# Antibody Fv design review: Bacteriophage CI repressor N-terminal domain-containing protein

Target sequence: MSINFNSGGAKVLDRIIQAYGFKSKVEYSNYLGTSAASLSIRYRRDLFPSDLVVKCMDETGASLQWLATGEGDFNPLVEAKETIISEETLAKLERLANLKEIGAITEQEFIELKGKLI

Starting Fv, numbered sequentially along its heavy (H:) and light (L:) chains: VH: EVQLVQSGAEVKKPGASVKVSCKASGYSFLFYLVHWVRQAPGQGLEWIGGIIPLVGGTKYRQKFQGRVTMTADTSTSTVYMELSSLRSEDTAVYYCARLNVRITPYSNSVHFDVWGQGTLVTVSS VL: DVQVTQSPSSLSASVGDRVTITCRSSQSLYSSNIISTLSWYLHKPGKAPQLLIYEISNRASGVPDRFSGSGSGTDFTLTISSLQPEDFATYYCMQMEGRSGTFGQGTKVEIK

Structure prediction before any mutation:
Amino acid sequence: MSINFNSGGAKVLDRIIQAYGFKSKVEYSNYLGTSAASLSIRYRRDLFPSDLVVKCMDETGASLQWLATGEGDFNPLVEAKETIISEETLAKLERLANLKEIGAITEQEFIELKGKLI
Amino acid sequence: EVQLVQSGAEVKKPGASVKVSCKASGYSFLFYLVHWVRQAPGQGLEWIGGIIPLVGGTKYRQKFQGRVTMTADTSTSTVYMELSSLRSEDTAVYYCARLNVRITPYSNSVHFDVWGQGTLVTVSS
Amino acid sequence: DVQVTQSPSSLSASVGDRVTITCRSSQSLYSSNIISTLSWYLHKPGKAPQLLIYEISNRASGVPDRFSGSGSGTDFTLTISSLQPEDFATYYCMQMEGRSGTFGQGTKVEIK
């Protein structure tokens, strides 16, 4: 595993937000006790956020490899047992979720269509 | 390459209907909304409505409710917009556009990323 | 429900000028549970509209870095740092709320 300290930090921040289960960057900034502007600066600079990664690992159990690179297991014990879905199917599920979020499909339609993909 | 190709220009009389087609290629047709936007002479862009081909669900601007119908044909990857009870004020260039939707903890991106070439509809007596 | 107002309605400028266009929404992007965002489009006569900026400040692919977007809440700005000959066009902001869109009335940028 090779960590790039000088780029890719914005993607690492996205994975941190995912690990905590927050729905927005604003929720994460509130959790940190900082302004949304402070978090935006970290996104723009794109530097590896070592302090936030360590805090996230400690608080959520997410692995350094997954937080830093997106590779490996997010929750090794859970993720390893549940990796039965192809990347293509995951992309379609993500798109279905996006359609539901903007009101283009109903919750019932989402459930039915999701079942057909799995 | 992602493309939207629209049907040709139409000339109609007041009270008639027009049906404009928008054929999509190069992407997963069912999973993206297609919207319609028009521009009348000397006016700005005006949103009309949109359709999601996956389920056929539509949403229209209130101004057009009752006069517009949008449909999708999945076998040809084509969206249609039909506007009825035409008036001279409906003279415009009509565009279809694909709505890109990406919702993550990082972003709420909803925007028109690909546009058709436009279809001139002229309503004259 | 949402109303979007651009200012100015038109302007005359020379190549090399800095141009600023503002967009004001009647409703904050953060005022409801419905996903809401703002984008900017360029439109030239005889051509389809073109996406310039999405989600307030992100440049679309192929858009030169002289274009920038900023703002929050109800007030948004498109800036062209050094106007080029190809930038004479009409510019529109659009607020998207869920799957419903509202365009500003447009700002025509003309050669002086």

All structures and effects described here come from computation, not from experiment.

## The R95 helix and the A104 loop

Predicted binding to the target after H:Y32N + L:R99E is about unchanged, so the starting design remains the reference, the best design so far on which each variant is built. H:N32 keeps the tyrosine's hydrogen bond to target R95 but not its packing. L:E99 touches A104 but no longer G103 (unprefixed residues are the target's), and H:V101 loses its backbone hydrogen bond to N98.

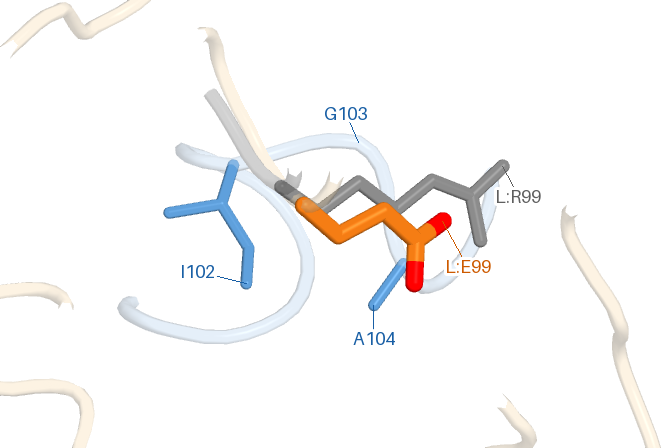
L:R99E beside I102, G103 and A104, with the old side chain gray, the new one orange and target residues blue. Each close-up shows one of several predicted models, with close polar atoms joined by dashes; a bond that most other predictions lack is treated as absent in the text.

H:L33Y + H:L54K renders the binder far less potent in the prediction. The leucines lie against A104 and L113, respectively, and the variant cannot be placed reliably. A bulkier ring or a charge may suit these nonpolar spots poorly, but neither is tested alone.

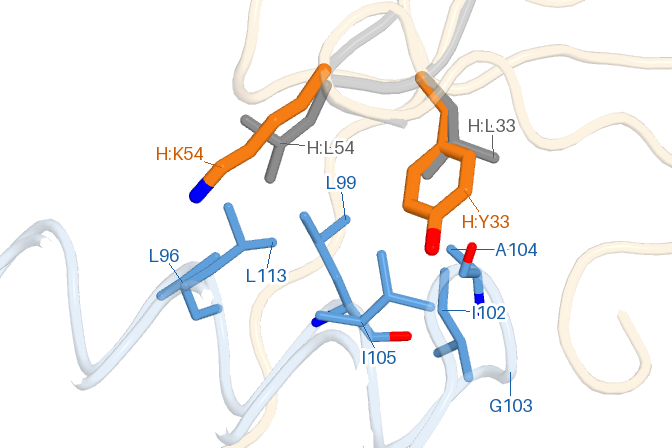
H:L33Y + H:L54K laid onto the reference pose, near L99, A104 and L113.

The call for H:Y106F + L:G98D is that predicted binding is flat, and the reference stands. Neither ring at H:106 makes lasting target contact, nor does the aspartate replacing a glycine that grazed I102. L:R99 gains packing and a hydrogen bond with I102, without evident benefit.

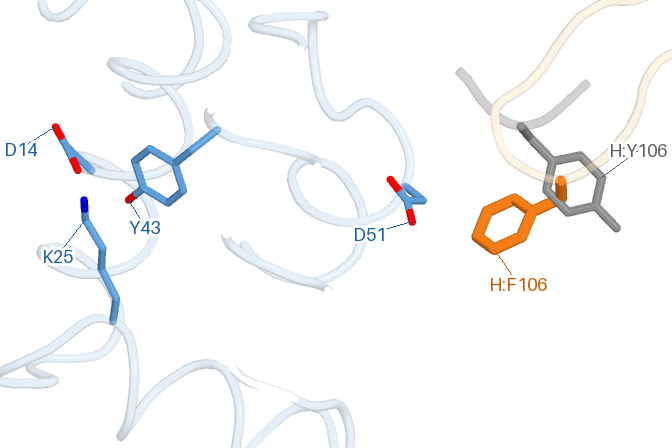
H:Y106F with target D14, K25, Y43 and D51.

With H:F31Y + H:I52L in place, modelled binding is stronger, and this variant becomes the reference. H:Y31 covers K92, R95 and L96 as the phenylalanine did, and H:L52 keeps L99 and A104, while H:V55 loses contact with E109. A subtly better fit is possible, but the contacts do not explain the gain.

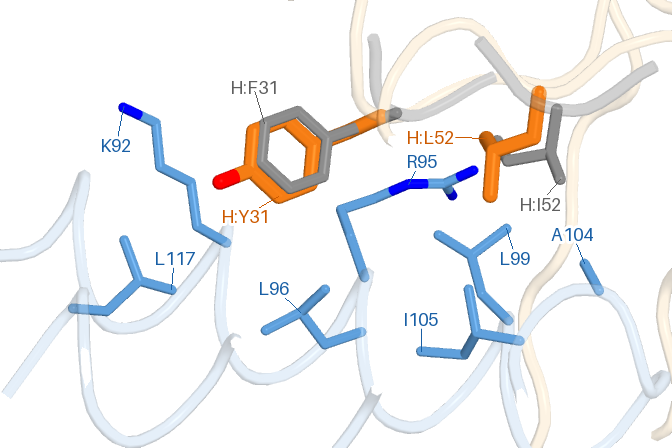
H:F31Y + H:I52L among K92, R95, L96, L99 and A104.

The predicted change in binding for H:L33V + H:V101S is a large decrease, with no dependable pose. In the reference, H:L33 touches A104, while H:V101 rests on N98 and I102 and bonds to N98 through its backbone. Both replacements remove nonpolar surface, which may leave the middle of the site underfilled.

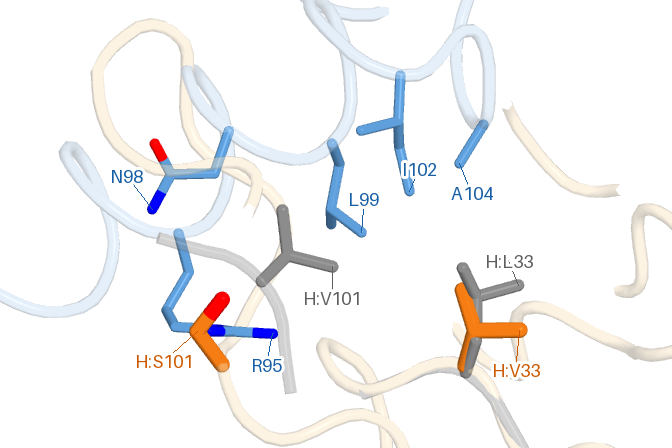
H:L33V + H:V101S laid onto the reference pose, near N98, I102 and A104.

## The E109 edge and the heavy-chain loops

After H:G57R + L:I35P, the computed affinity is higher, and both replacements enter the reference. Where glycine made no stable contact, H:R57 forms a salt bridge with E109 and a hydrogen bond to the A104 backbone. L:P35 only brushes E101, where isoleucine brushed I102 too. L:R99 gains a hydrogen bond to the G103 backbone, and H:I103 stops packing against N98. The arginine's reach and complementary charge are the likeliest cause, though they are not isolated.

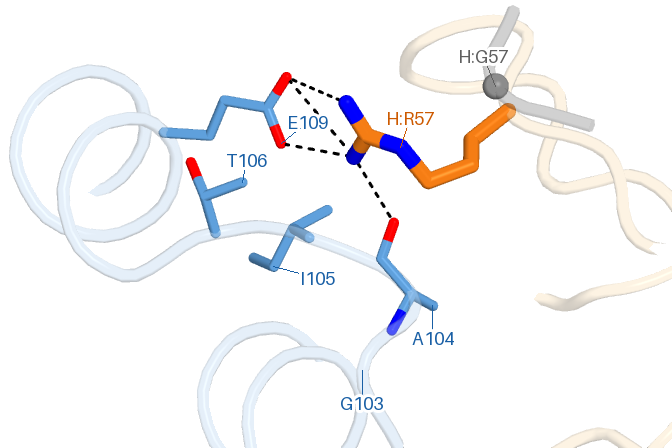
H:G57R beside A104, I105 and E109.

Predicted binding after H:Y31F + H:Y32N is reduced. H:F31 leaves K92, and H:N32 hydrogen-bonds to R95 without lying against it as tyrosine did. H:I103 also loses I102. New backbone hydrogen bonds from H:F31 and H:V101 to R95 apparently do not make up for the lost packing.

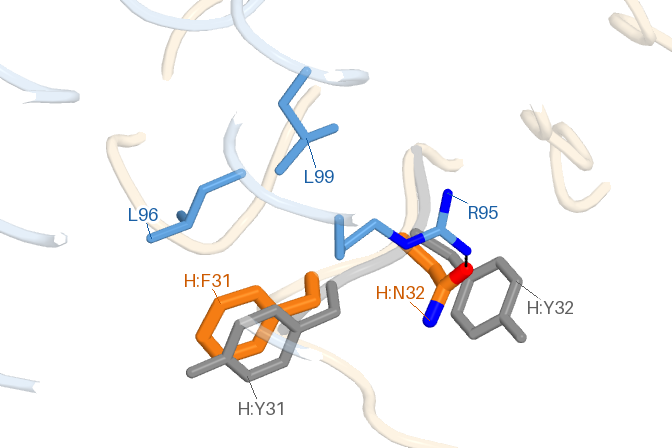
H:Y31F + H:Y32N near R95, L96 and L99, with the reference laid onto the new pose.

H:V55A + H:I103L is expected to render the binder much less potent. Valine sat against I105, whereas the shorter alanine only skims that area. H:L103 trades packing on I102 for N98 and loses its backbone hydrogen bond to N98. H:V101 lets go of N98 entirely and H:Y31 leaves K92, although H:P105 reaches R42. Losing the backbone anchoring at N98 plausibly contributes.

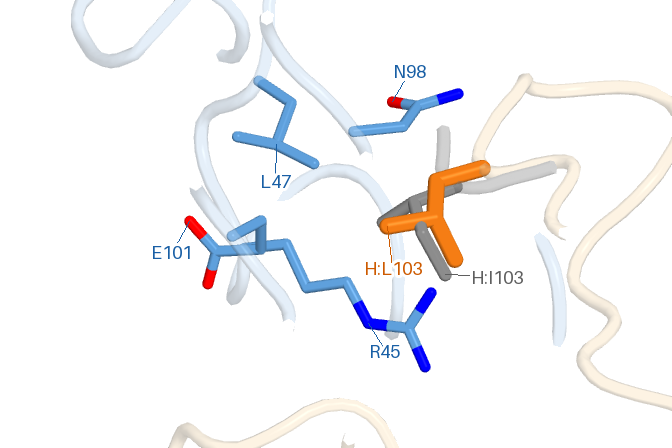
H:I103L near R45, L47, N98 and E101, with the reference laid onto the new pose.

For H:Y32R + H:V55K, the call is that predicted binding is sharply down. H:R32 gives up the hydrogen bond to R95 and sets a positive charge beside it, which probably repels. H:K55 exchanges the nonpolar I105 contact for one with E109, but forms no salt bridge.

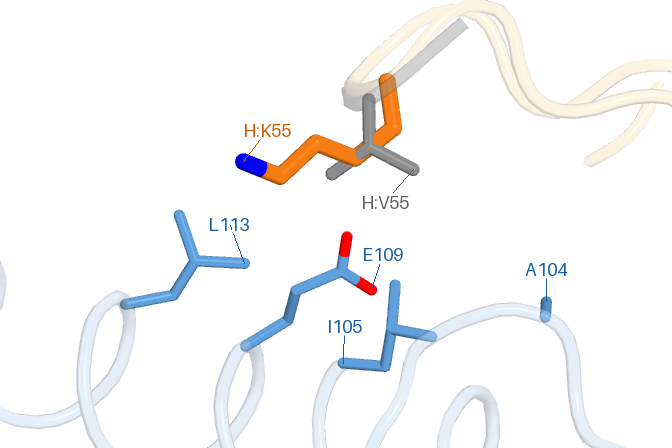
H:V55K beside I105, E109 and L113.

## The K92–L96 patch and the I102–A104 turn

With H:Y31F + L:R99F in place, modelled binding is about the same as for the reference, which is retained. H:F31 keeps K92, R95 and L96. L:F99 loses arginine's hydrogen bond to the G103 backbone but spreads across I102 as well as G103 and A104, so gains and losses may cancel.

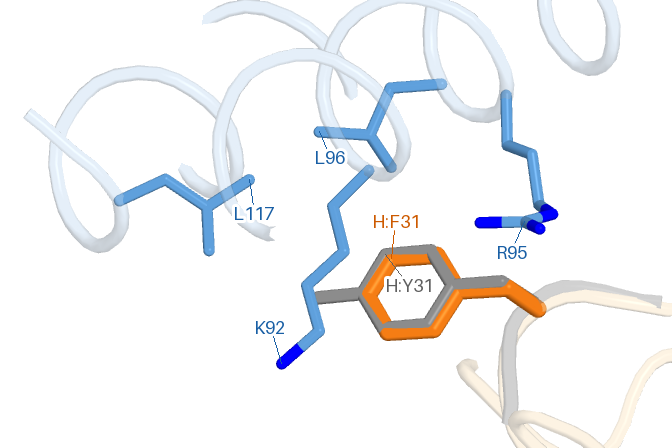
H:Y31F beside K92, R95 and L96.

The computed change for L:G98Y + L:R99S is a large decrease in binding. Unlike glycine, L:Y98 covers I102, G103 and A104 and bonds to the G103 backbone, but L:S99 no longer holds the turn. The pose shifts, costing the contact of H:Y31 with L96 and the hydrogen bonds from H:Y32 to R95 and H:V101 to N98; H:V101 bonds to R95 instead. The local gain seems to come at the heavy chain's expense.

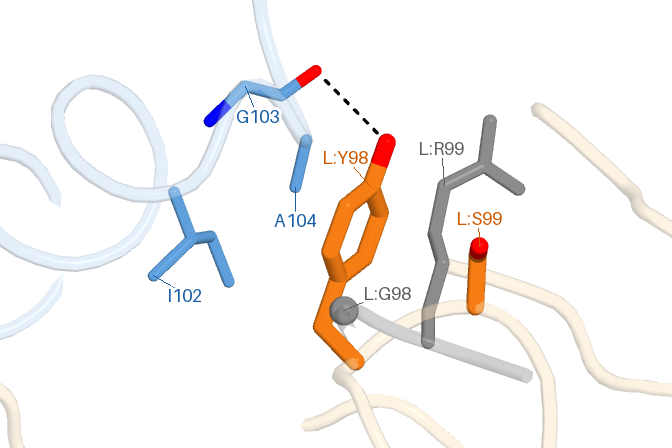
L:G98Y + L:R99S at I102, G103 and A104, with the reference laid onto the new pose.

After H:Y31V + L:P35K, the predicted affinity is far lower, and no reliable pose emerges. Valine is probably too small to span K92, R95 and L96 as the ring does. The effect of lysine, replacing a proline that just reached E101, cannot be separated.

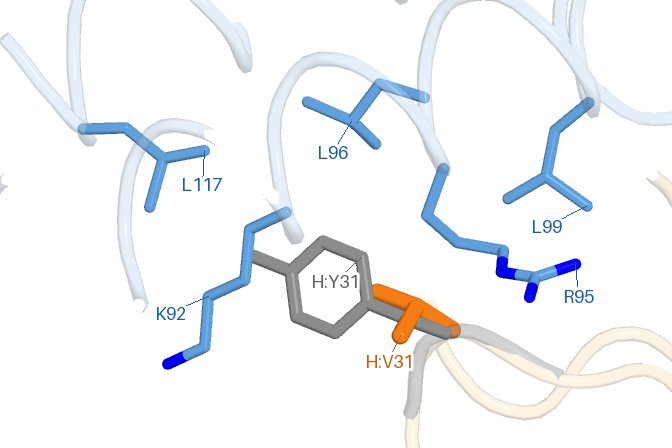
H:Y31V with K92, R95, L96 and L99.

Modelled binding after H:R57Y + L:R99M is reduced. H:Y57 leans on A104 but lacks arginine's hydrogen bond there and its salt bridge with E109, and H:V55 loses I105. L:M99 keeps A104 and swaps its G103 contacts for a backbone-to-backbone hydrogen bond with I102. The missing charge pair is a likely contributor.

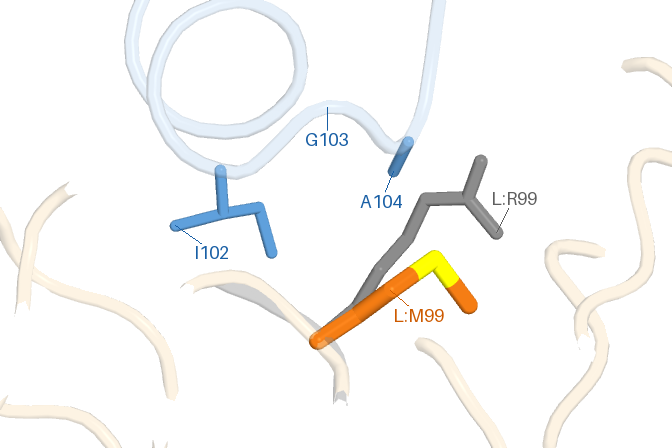
L:R99M at I102, G103 and A104, with the reference laid onto the new pose.

H:Y31F + L:G98S renders the binder less potent in the model. H:F31 keeps the tyrosine's partners, and L:S98 adds a hydrogen bond to the backbone of I102, which glycine hardly reached. These contacts do not account for the decline.

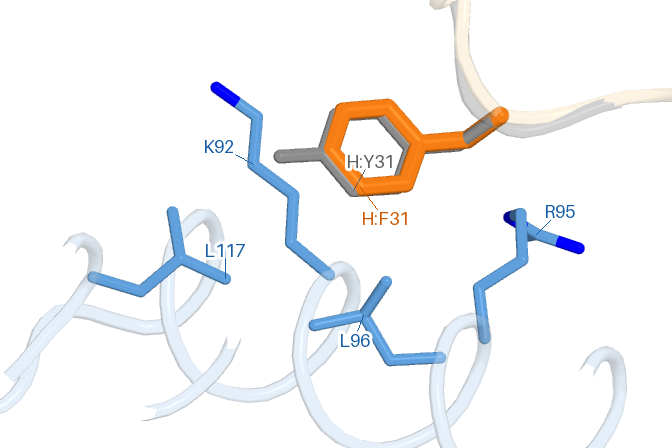
H:Y31F with K92, R95, L96 and L117.

The call for H:S28D + L:R99Y is that predicted binding is up, and this variant becomes the reference. L:Y99 loses the hydrogen bond to G103 but lays its ring across I102, G103 and A104. H:D28 grazes K92 and R95, where serine made no lasting contact, and may complement their positive charge. Either replacement could carry the gain.

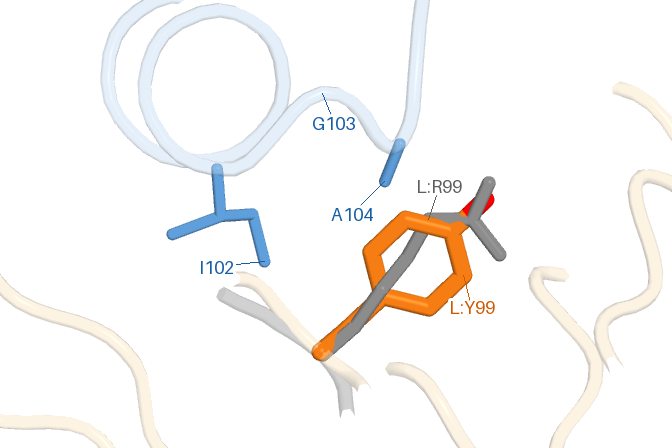
L:R99Y beside I102, G103 and A104.

## The polar contacts at N98, R95 and E109

With H:V101P + H:I103R in place, predicted binding is weaker than for the reference. H:P101 keeps the backbone hydrogen bond to N98, but its side chain moves from N98 and I102 to L99. H:R103 abandons N98, E101 and I102 for L47 and the F5 backbone. Although H:P105 gains R42 and L:P35 gains I102, the new contacts seem a poor substitute for the heavy chain's grip on the helix.

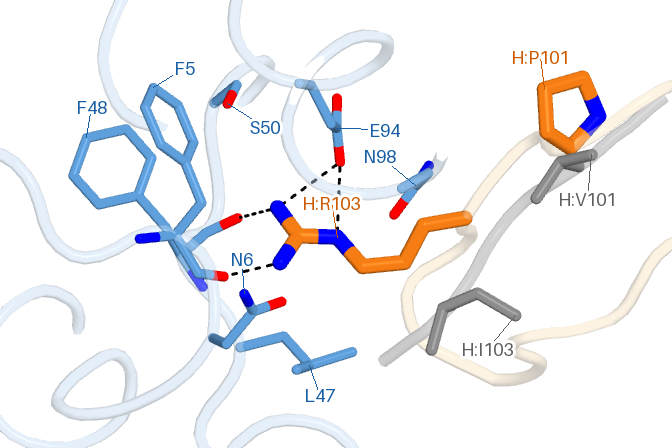
H:V101P + H:I103R near F5, L47 and N98, with the reference laid onto the new pose.

The expected change in binding for H:Y32Q + H:R57L is a large decrease. H:Q32 preserves both the hydrogen bond and the packing with R95. H:L57 touches A104 but loses the hydrogen bond there and the E109 salt bridge. That again points to H:R57, although losing the H:32 ring may add to the cost.

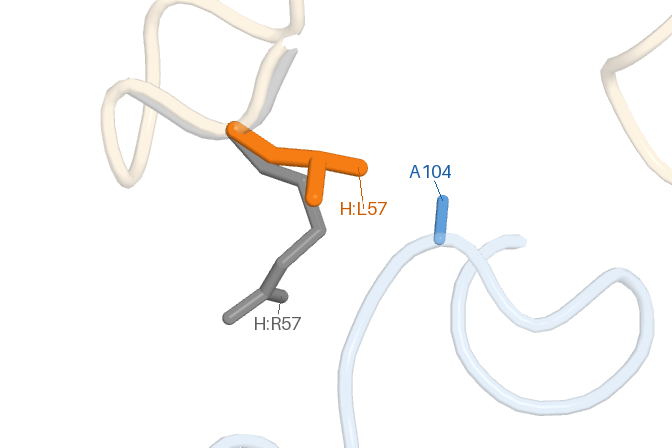
H:R57L beside A104, with the reference laid onto the new pose.

## The whole interface

The best design carries H:S28D + H:F31Y + H:I52L + H:G57R + L:I35P + L:R99Y. It is predicted to bind far better than the start, with moderate confidence in the modelled interface.

Its sequence: VH: EVQLVQSGAEVKKPGASVKVSCKASGYDFLYYLVHWVRQAPGQGLEWIGGILPLVGRTKYRQKFQGRVTMTADTSTSTVYMELSSLRSEDTAVYYCARLNVRITPYSNSVHFDVWGQGTLVTVSS VL: DVQVTQSPSSLSASVGDRVTITCRSSQSLYSSNIPSTLSWYLHKPGKAPQLLIYEISNRASGVPDRFSGSGSGTDFTLTISSLQPEDFATYYCMQMEGYSGTFGQGTKVEIK

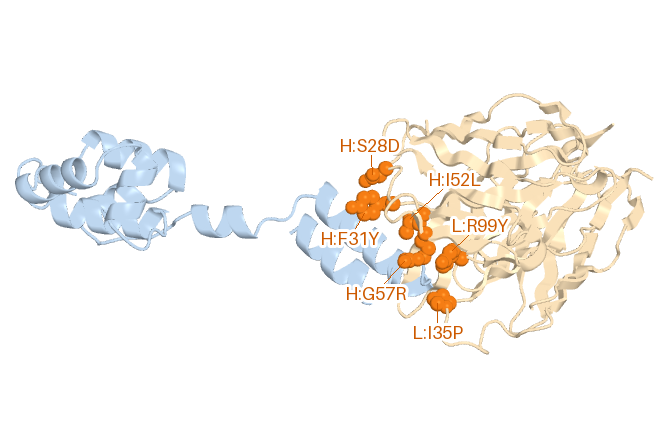
The whole complex, with the target pale blue, the binder pale orange and side chains that differ from the start as orange spheres.

The predictions favor an aromatic ring at H:31, preferably tyrosine, over K92, R95 and L96, with H:Y32 bonding to R95 and perhaps an acid nearby at H:28. They favor aliphatic side chains at H:33, H:52, H:54 and H:55 around L99, A104, I105 and L113, and arginine at H:57 to pair with E109. H:V101 and H:I103 hold N98 through their backbones while their branched side chains cover I102. On the light chain, the preferred arrangement is L:P35 against E101, glycine at L:98 and tyrosine at L:99 across the I102–A104 turn.

They disfavor positive charge next to R95, shrinking or charging the nonpolar contacts, bulk at L:98, and changes that loosen the backbone bonds to N98. Because every variant combines replacements, each single-position preference remains an inference.